Engineer: The target is a DNA glycosylase AlkZ-like family protein from Nocardia farcinica, and the site is a mostly helical patch with adjoining loops.

Target sequence: MWARPRSPRASHSGTEQMVLQYVESFGPITRGKAAELCLLTPQQATRLLGRMVDRGKLIRIGERKATVYDLPNAVG

The starting minibinder, 86 residues long: MAEREDEREIEEAKRELEKIVERVAEAARSSGGRLSRRQRREILEAAIKAMRSIPDRLERMGSENAGVVMRIIRRAFLKVLRALRQ

The predicted pose of the binder on its target:
């Protein structure tokens, strides 16, 4: 089978908007909460959050199980 | 036949989320235009609960329509989040 993923390839406004809106209202988000919020598997949530960090929309704080994701600010 | 039942369930979930948007608007008006942190969290959790029943329903529907359904529901949920932002 050729690579033709059926995973939700939501526009950047879909799941990313949900994560950004959550963080603005409730503070840093964990991978588990992002998965719940966006109806994703943990692996999909990791990919989403990683993309958002790579694009400068979030920053990753902490390590491993203590990792949370927050908005970048003037410092970061 | 089965597709129409799935569409009805999806519409019910979307309608539940839209009712939550209306509850946010009413609560804000009753509270002087701003919800407390506790109220916002309670409403968010209710919306998440409404949304979490959908994956079980999607497994019964088959995978072809799951992406479309998820987009519809995420759009409705985003309305809830925006309403909670005030």
């Amino acid at each position: 089978m050729w690579a033709r993923p059926r995973s939700p390839r939501a526009s950047h406004s879909g799941t990313e908007q949900m994560v950004l809106q959550y963080v603005e209202s409730f503070g840093p988000i964990t991978r588990g909460k992002a998965a719940e919020l966006c109806l994703l598997t943990p692996q999909q949530a990791t990919r989403l959050l990683g993309r958002m960090v790579d694009r400068g929309k979030l920053i990753r704080i902490g390590e491993r199980k203590a990792t949370v994701y927050d908005l970048p600010n003037a410092v970061g | 036949m089965a597709e129409r039942e799935d569409e009805r369930e999806i519409e019910e979930a979307k309608r539940e989320l839209e009712k939550i948007v209306e509850r946010v608007a009413e609560a804000a008006r009753s509270s002087g235009g701003r919800l407390s942190r506790r109220q916002r969290r309670e409403i968010l959790e209710a919306a998440i609960k409404a949304m979490r029943s959908i994956p079980d329903r999607l497994e019964r529907m088959g995978s072809e329509n799951a992406g479309v359904v998820m987009r519809i529901i995420r759009r409705a949920f985003l309305k809830v989040l925006r309403a909670l932002r005030q």

How do they meet?

Analyst: The binder's second and third helices lie against target M18, Y22, F26, L37 and L39, with salt bridges to target E24 and K33. All structures and binding effects here are computed, not measured. Each trial mutates the binder and is compared with the reference, the best design so far.

Engineer: The first trial is L44V/R82K. Binder L44, in helix 2, rests against target Y22 and F26, while R82, in helix 3, grazes target Q17 and Q21. What happens?

Analyst: Predicted binding is weaker, and no reliable bound pose emerges. Valine may be too short to reach the two aromatic rings, though its effect cannot be separated from that of R82K.

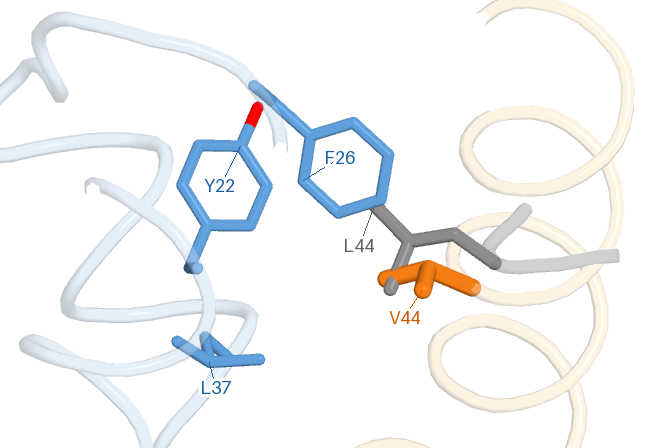
L44V beside target Y22, F26 and L37, with the old side chain gray, the new one orange and target residues blue. In every panel, a dashed line is a polar contact in that particular model; some don't hold up in repeat predictions, and the text doesn't count them.

Engineer: And L44V/R82N, changing the same contacts but leaving position 82 uncharged?

Analyst: Again predicted binding weakens, with the pose uncertain. The shared valine is a plausible cause, but both variants also lose R82.

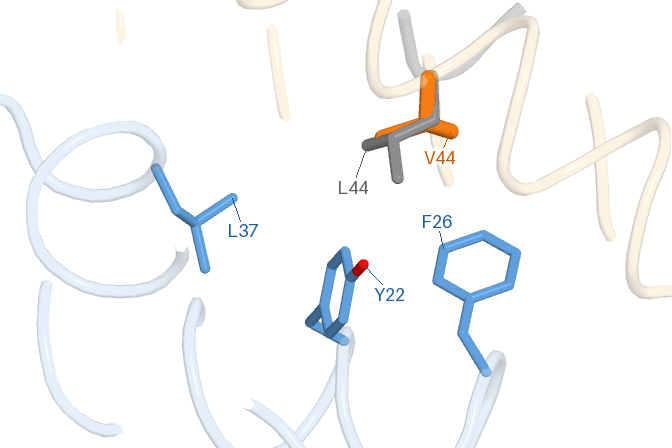
L44V in the second trial, near target Y22, F26 and L37.

Engineer: In E45D/I48R/L81V, binder E45 starts out salt-bridged to target K33, I48 brushes target E36, and L81 lies on target M18 and Q21.

Analyst: This variant is predicted to bind more weakly, and its contacts are unresolved. Two shortened side chains could lose their reach, and arginine could repel target K33.

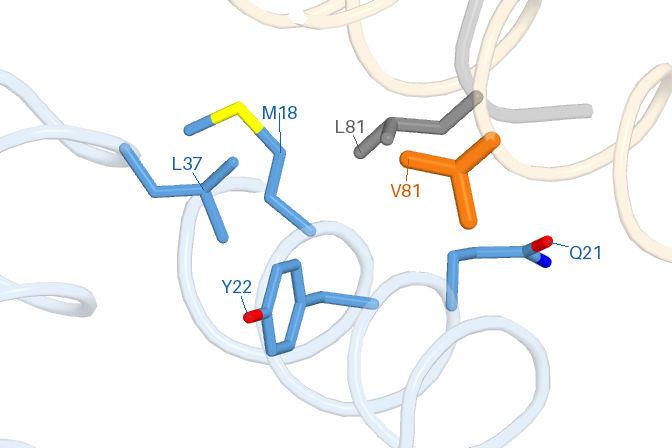
L81V overlaid on the reference pose, with target M18, Q21, Y22 and L37.

Engineer: What about L78F/R85L in helix 3? L78 contacts target Q17 and M18, and R85 pairs with target E24.

Analyst: Weaker binding is predicted, without a dependable pose. Leucine cannot keep the salt bridge, and phenylalanine may fit poorly against the target helix.

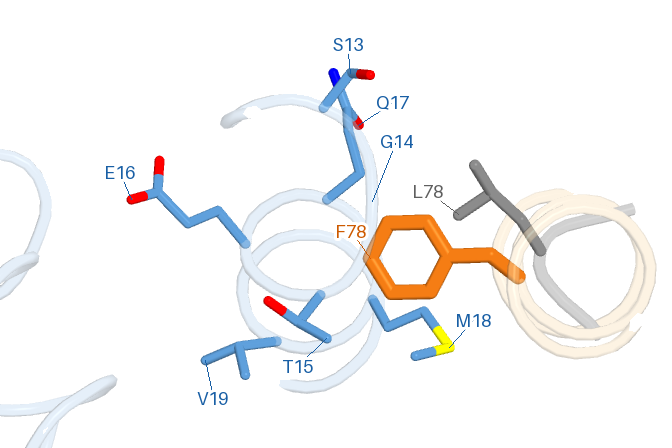
L78F overlaid on the reference pose, near target G14, Q17 and M18.

Engineer: P55L/L81K changes a helix 2 proline that skims target L39, and the leucine on target M18 and Q21.

Analyst: Modelled binding is weaker, so the starting design remains the reference. The placement is uncertain, but a charge beside the nonpolar target M18 could be costly.

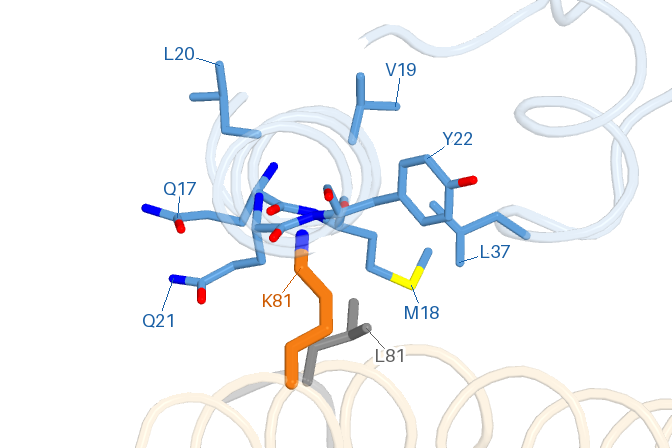
L81K overlaid on the reference pose, near target M18, Q21 and Y22.

Engineer: How does I48M fare alone? That helix 2 isoleucine makes only glancing contact with target E36.

Analyst: Predicted binding is stronger, and this becomes the reference. M48 settles against target K33 and E36. Its longer, unbranched side chain probably reaches the carbon stems of those charged residues more easily.

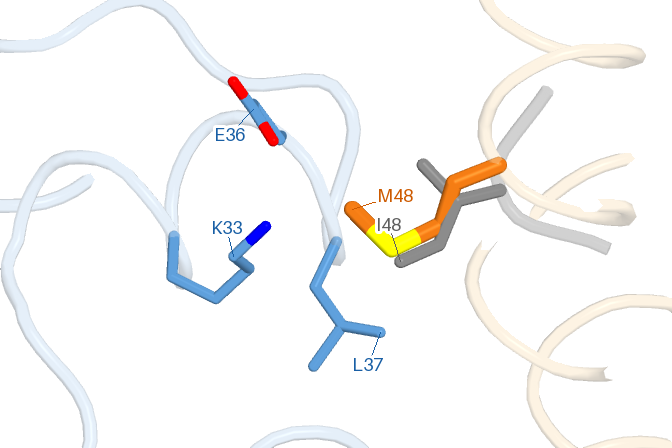
I48M with target K33, E36 and L37.

Engineer: With M48 carried forward, binder L81 sits against target M18, Y22 and L37. What does L81Y do?

Analyst: It makes predicted binding far weaker, leaving no trustworthy pose. This hydrophobic spot may lack room for a ring and its hydroxyl.

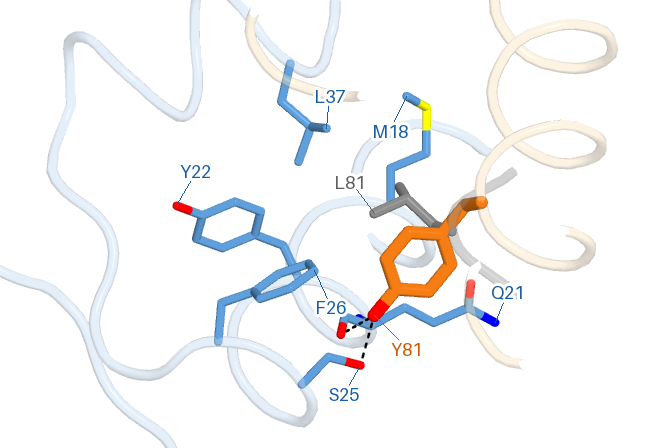
L81Y among target M18, Q21, Y22 and L37.

Engineer: M48A puts a methyl group where methionine lies along target K33 and E36.

Analyst: Binding is predicted to be much weaker. The new pose is unclear, but alanine presumably cannot span the gap that methionine fills.

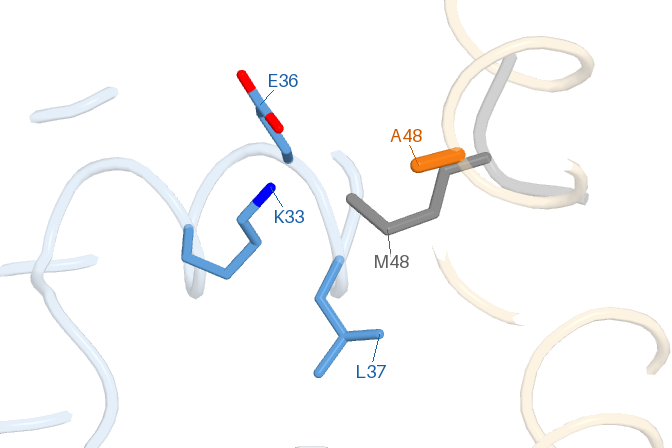
M48A overlaid on the reference pose, with target K33, E36 and L37.

Engineer: And R41Y/M48V? Binder R41, in helix 2, leans on target F26, and M48 on target K33 and E36.

Analyst: The pair gives far weaker predicted binding and no settled pose. Short, branched valine would fit the idea that position 48 needs reach, although the tyrosine may contribute.

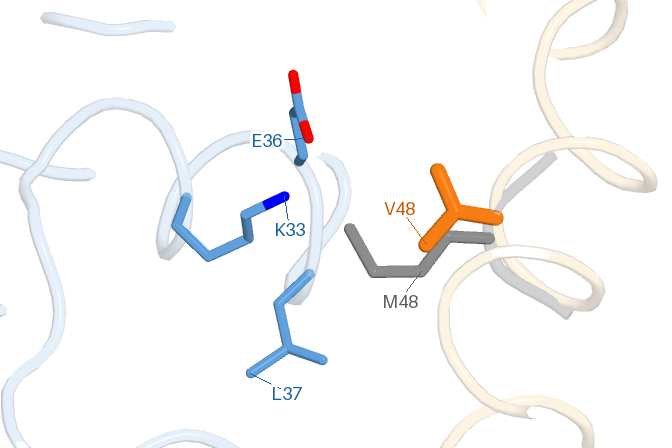
M48V overlaid on the reference pose, with target K33, E36 and L37.

Engineer: R40E/R85N replaces two arginines: R40 in helix 2, against target F26, and R85, salt-bridged to target E24.

Analyst: Computed binding weakens sharply, and the new contacts are unknown. Asparagine gives up the charge pair, while glutamate is probably a poorer partner for an aromatic face.

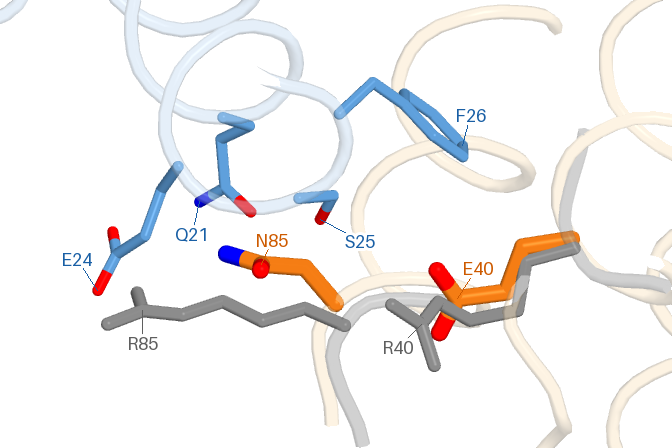
R40E/R85N overlaid on the reference pose, with target Q21, E24, S25 and F26.

Engineer: What if only that R40 contact with target F26 changes, through R40H?

Analyst: Predicted binding is much weaker here too, with no reliable placement. This isolates position 40 and suggests that arginine's length or positive charge matters beside the ring.

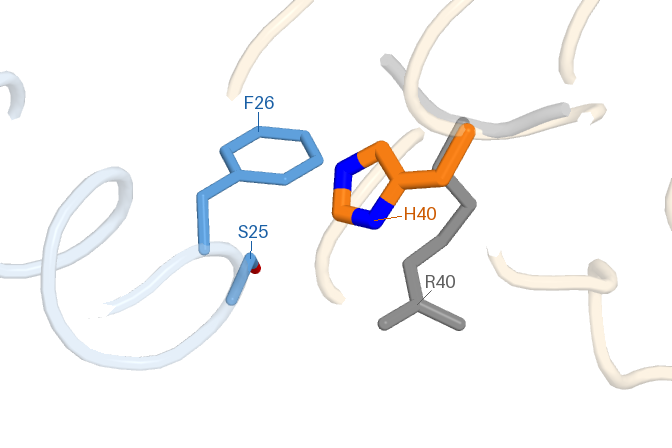
R40H overlaid on the reference pose, beside target S25 and F26.

Engineer: L81D puts an acid in place of the leucine touching target M18, Y22 and L37.

Analyst: Far weaker binding is predicted, and the pose is unresolved. Burying a carboxylate there is probably expensive. Together with L81Y, this suggests that both size and nonpolar character count.

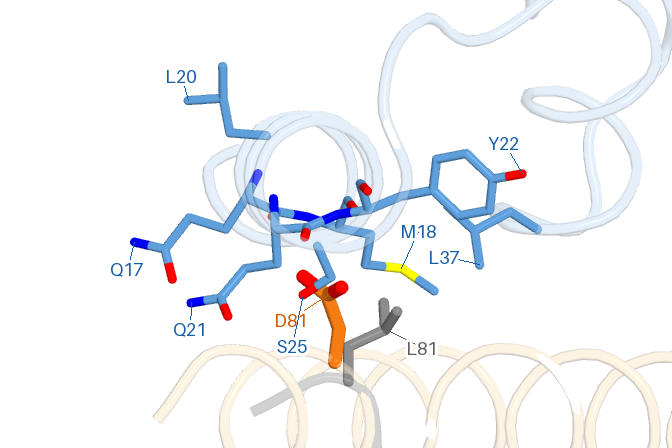
L81D overlaid on the reference pose, near target M18, Y22 and L37.

Engineer: Consider R52M/F77E. Binder R52, in helix 2, just reaches target E36, and F77, in helix 3, covers target M18 and L37.

Analyst: Modelled binding becomes much weaker, with no clear pose. Swapping a ring for a charge on that hydrophobic patch is the likelier cause, though neither mutation is tested alone.

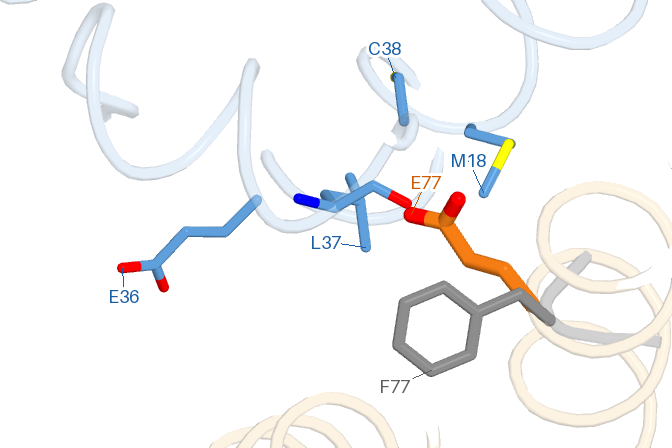
F77E overlaid on the reference pose, near target M18 and L37.

Engineer: What about R41Y/R74Q/L81Y? R41 touches target F26, R74 in helix 3 hydrogen-bonds to the backbone of target C38 and L39, and L81 meets target M18, Y22 and L37.

Analyst: The prediction is far weaker binding, without dependable contacts. L81Y does that by itself, so little can be inferred about the other two.

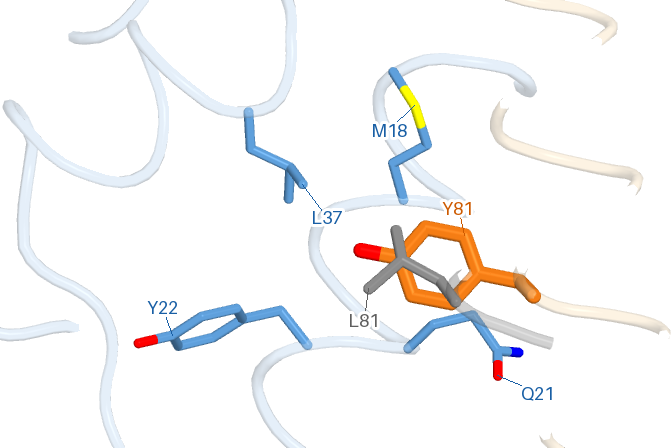
L81Y in the triple variant, with target M18, Q21, Y22 and L37.

Engineer: L44G removes the side chain lying against target Y22 and F26.

Analyst: Predicted binding weakens greatly, and the binder cannot be placed with confidence. Glycine may loosen helix 2 as well as lose the packing. As with the valine variants, a smaller residue seems a poor fit.

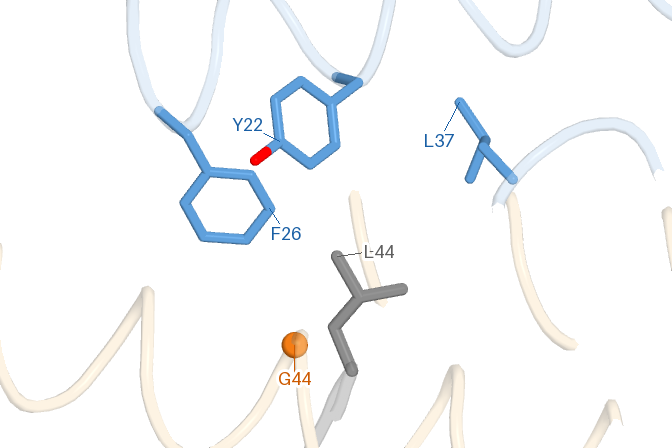
L44G beside target Y22, F26 and L37.

Engineer: In E9L/R41F, binder E9 sits in helix 1 with no consistent target contact, and R41 rests on target F26. What is the result?

Analyst: Stronger predicted binding makes this the reference, with both mutations joining I48M. F41 still contacts target F26, binder L9 stays off the interface, and binder I73 loses its contact with target L39. Packing between the rings is a plausible gain, but E9L could act indirectly. The earlier R41Y variants carry other mutations, so they do not rule out a ring here.

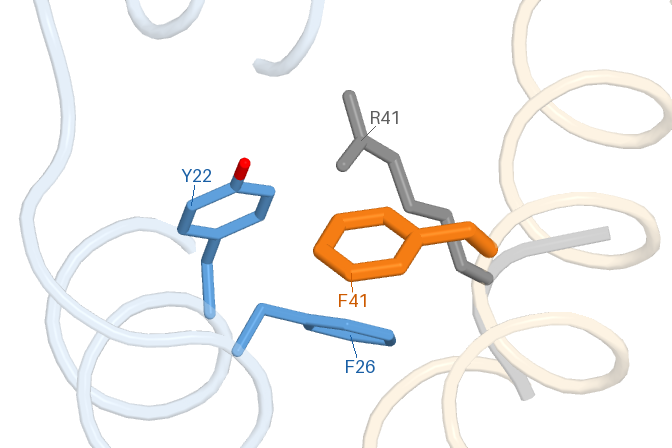
R41F with target Y22 and F26.

Engineer: Next is P55A/R82E/R85K. In this reference, P55 lies against target L39, R82 brushes target Q21, and R85 hydrogen-bonds to that same glutamine.

Analyst: Binding is predicted to be far weaker. A55 still touches target L39, and the backbone of E82 hydrogen-bonds to target Q21, but K85 only grazes target E24 and S25. Binder L81 loses target L37, while binder E45 is no longer near the like-charged target E36. Losing that packing and the arginine's hydrogen bond may outweigh any gains.

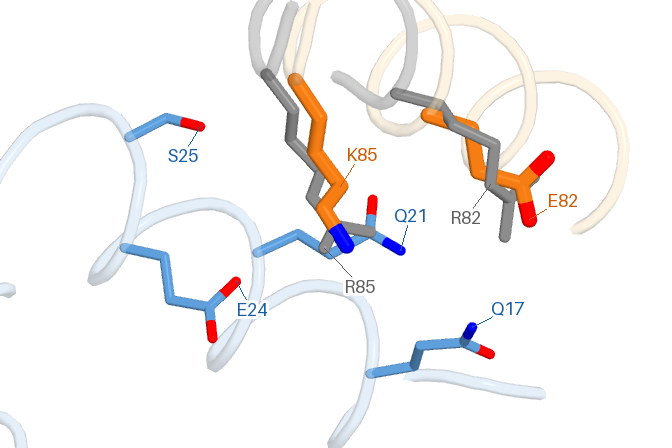
R82E/R85K with target Q17, Q21, E24 and S25.

Engineer: K14E/R71E/R75Q changes binder K14 in helix 1 and R71 and R75 in helix 3. None has a persistent target contact.

Analyst: Predicted binding is stronger, and all three enter the reference. Binder E71 hydrogen-bonds to the backbone of target G14, which Q75 lightly touches, while binder E14 makes no lasting contact. The new bond may help, as may reduced positive charge near the target's arginine-bearing N-terminal stretch. No single mutation can take the credit.

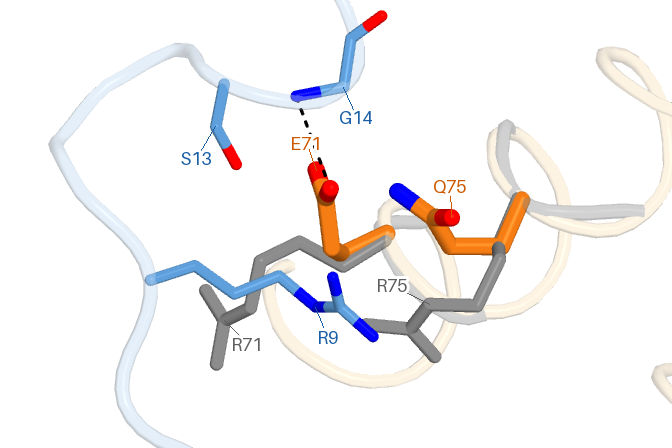
R71E/R75Q near target R9, S13 and G14, with the previous binder overlaid on the new pose.

Engineer: And E7A/L78F/R85K? Binder E7, in helix 1, has no stable target contact. L78 rests on target Q17 and M18, and R85 now skims target Q21, E24 and S25.

Analyst: Much weaker binding is predicted. A7 stays off the interface, F78 contacts target G14 and M18, dropping Q17, and K85 only brushes target Q21. L78F and R85K each appear in another variant with weaker predicted binding, so either could contribute. These small contact changes do not explain the size of the loss.

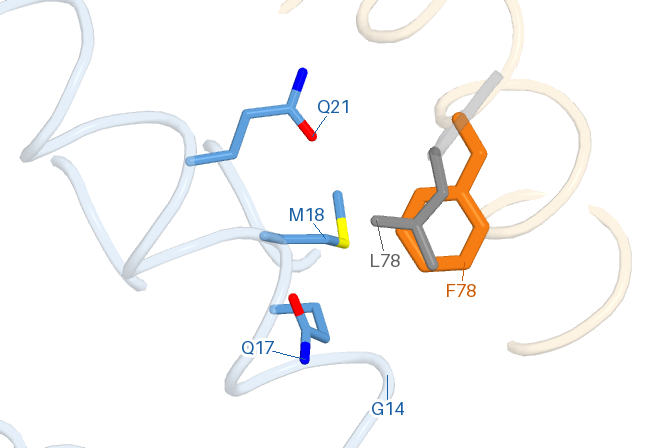
L78F with target G14, Q17, M18 and Q21.

Engineer: Which design is best overall?

Analyst: The one carrying E9L/K14E/R41F/I48M/R71E/R75Q. Its predicted binding is far stronger than the starting design's, and its interface is modelled with confidence.

Final sequence: MAEREDERLIEEAERELEKIVERVAEAARSSGGRLSRRQRFEILEAAMKAMRSIPDRLERMGSENAGVVMEIIRQAFLKVLRALRQ

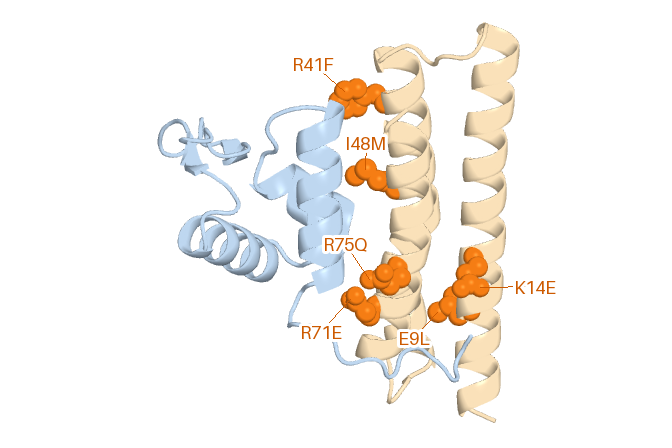
The final complex, with the target pale blue, the binder pale orange and side chains that differ from the start as orange spheres.

Engineer: What does this target want from a binder?

Analyst: The predictions favor a closely fitted hydrophobic face: binder L44 against target Y22 and F26, and binder F77, L78 and L81 around target M18. They also favor arginine at 40 beside target F26, and a long, flexible methionine at 48 across target K33, E36 and L37. Single mutations give the clearest evidence for positions 40, 44, 48 and 81, while F41 and E71 have support only in combinations.

Around that face, the final model pairs binder E45 with target K33 and binder R52 with target E36, and binder E71 and R74 hydrogen-bond to the target backbone. The predictions argue against shrinking 44 or 48, placing histidine at 40, or putting tyrosine or aspartate at 81. Less directly, they discourage an acid at 77, phenylalanine at 78 and replacing R85.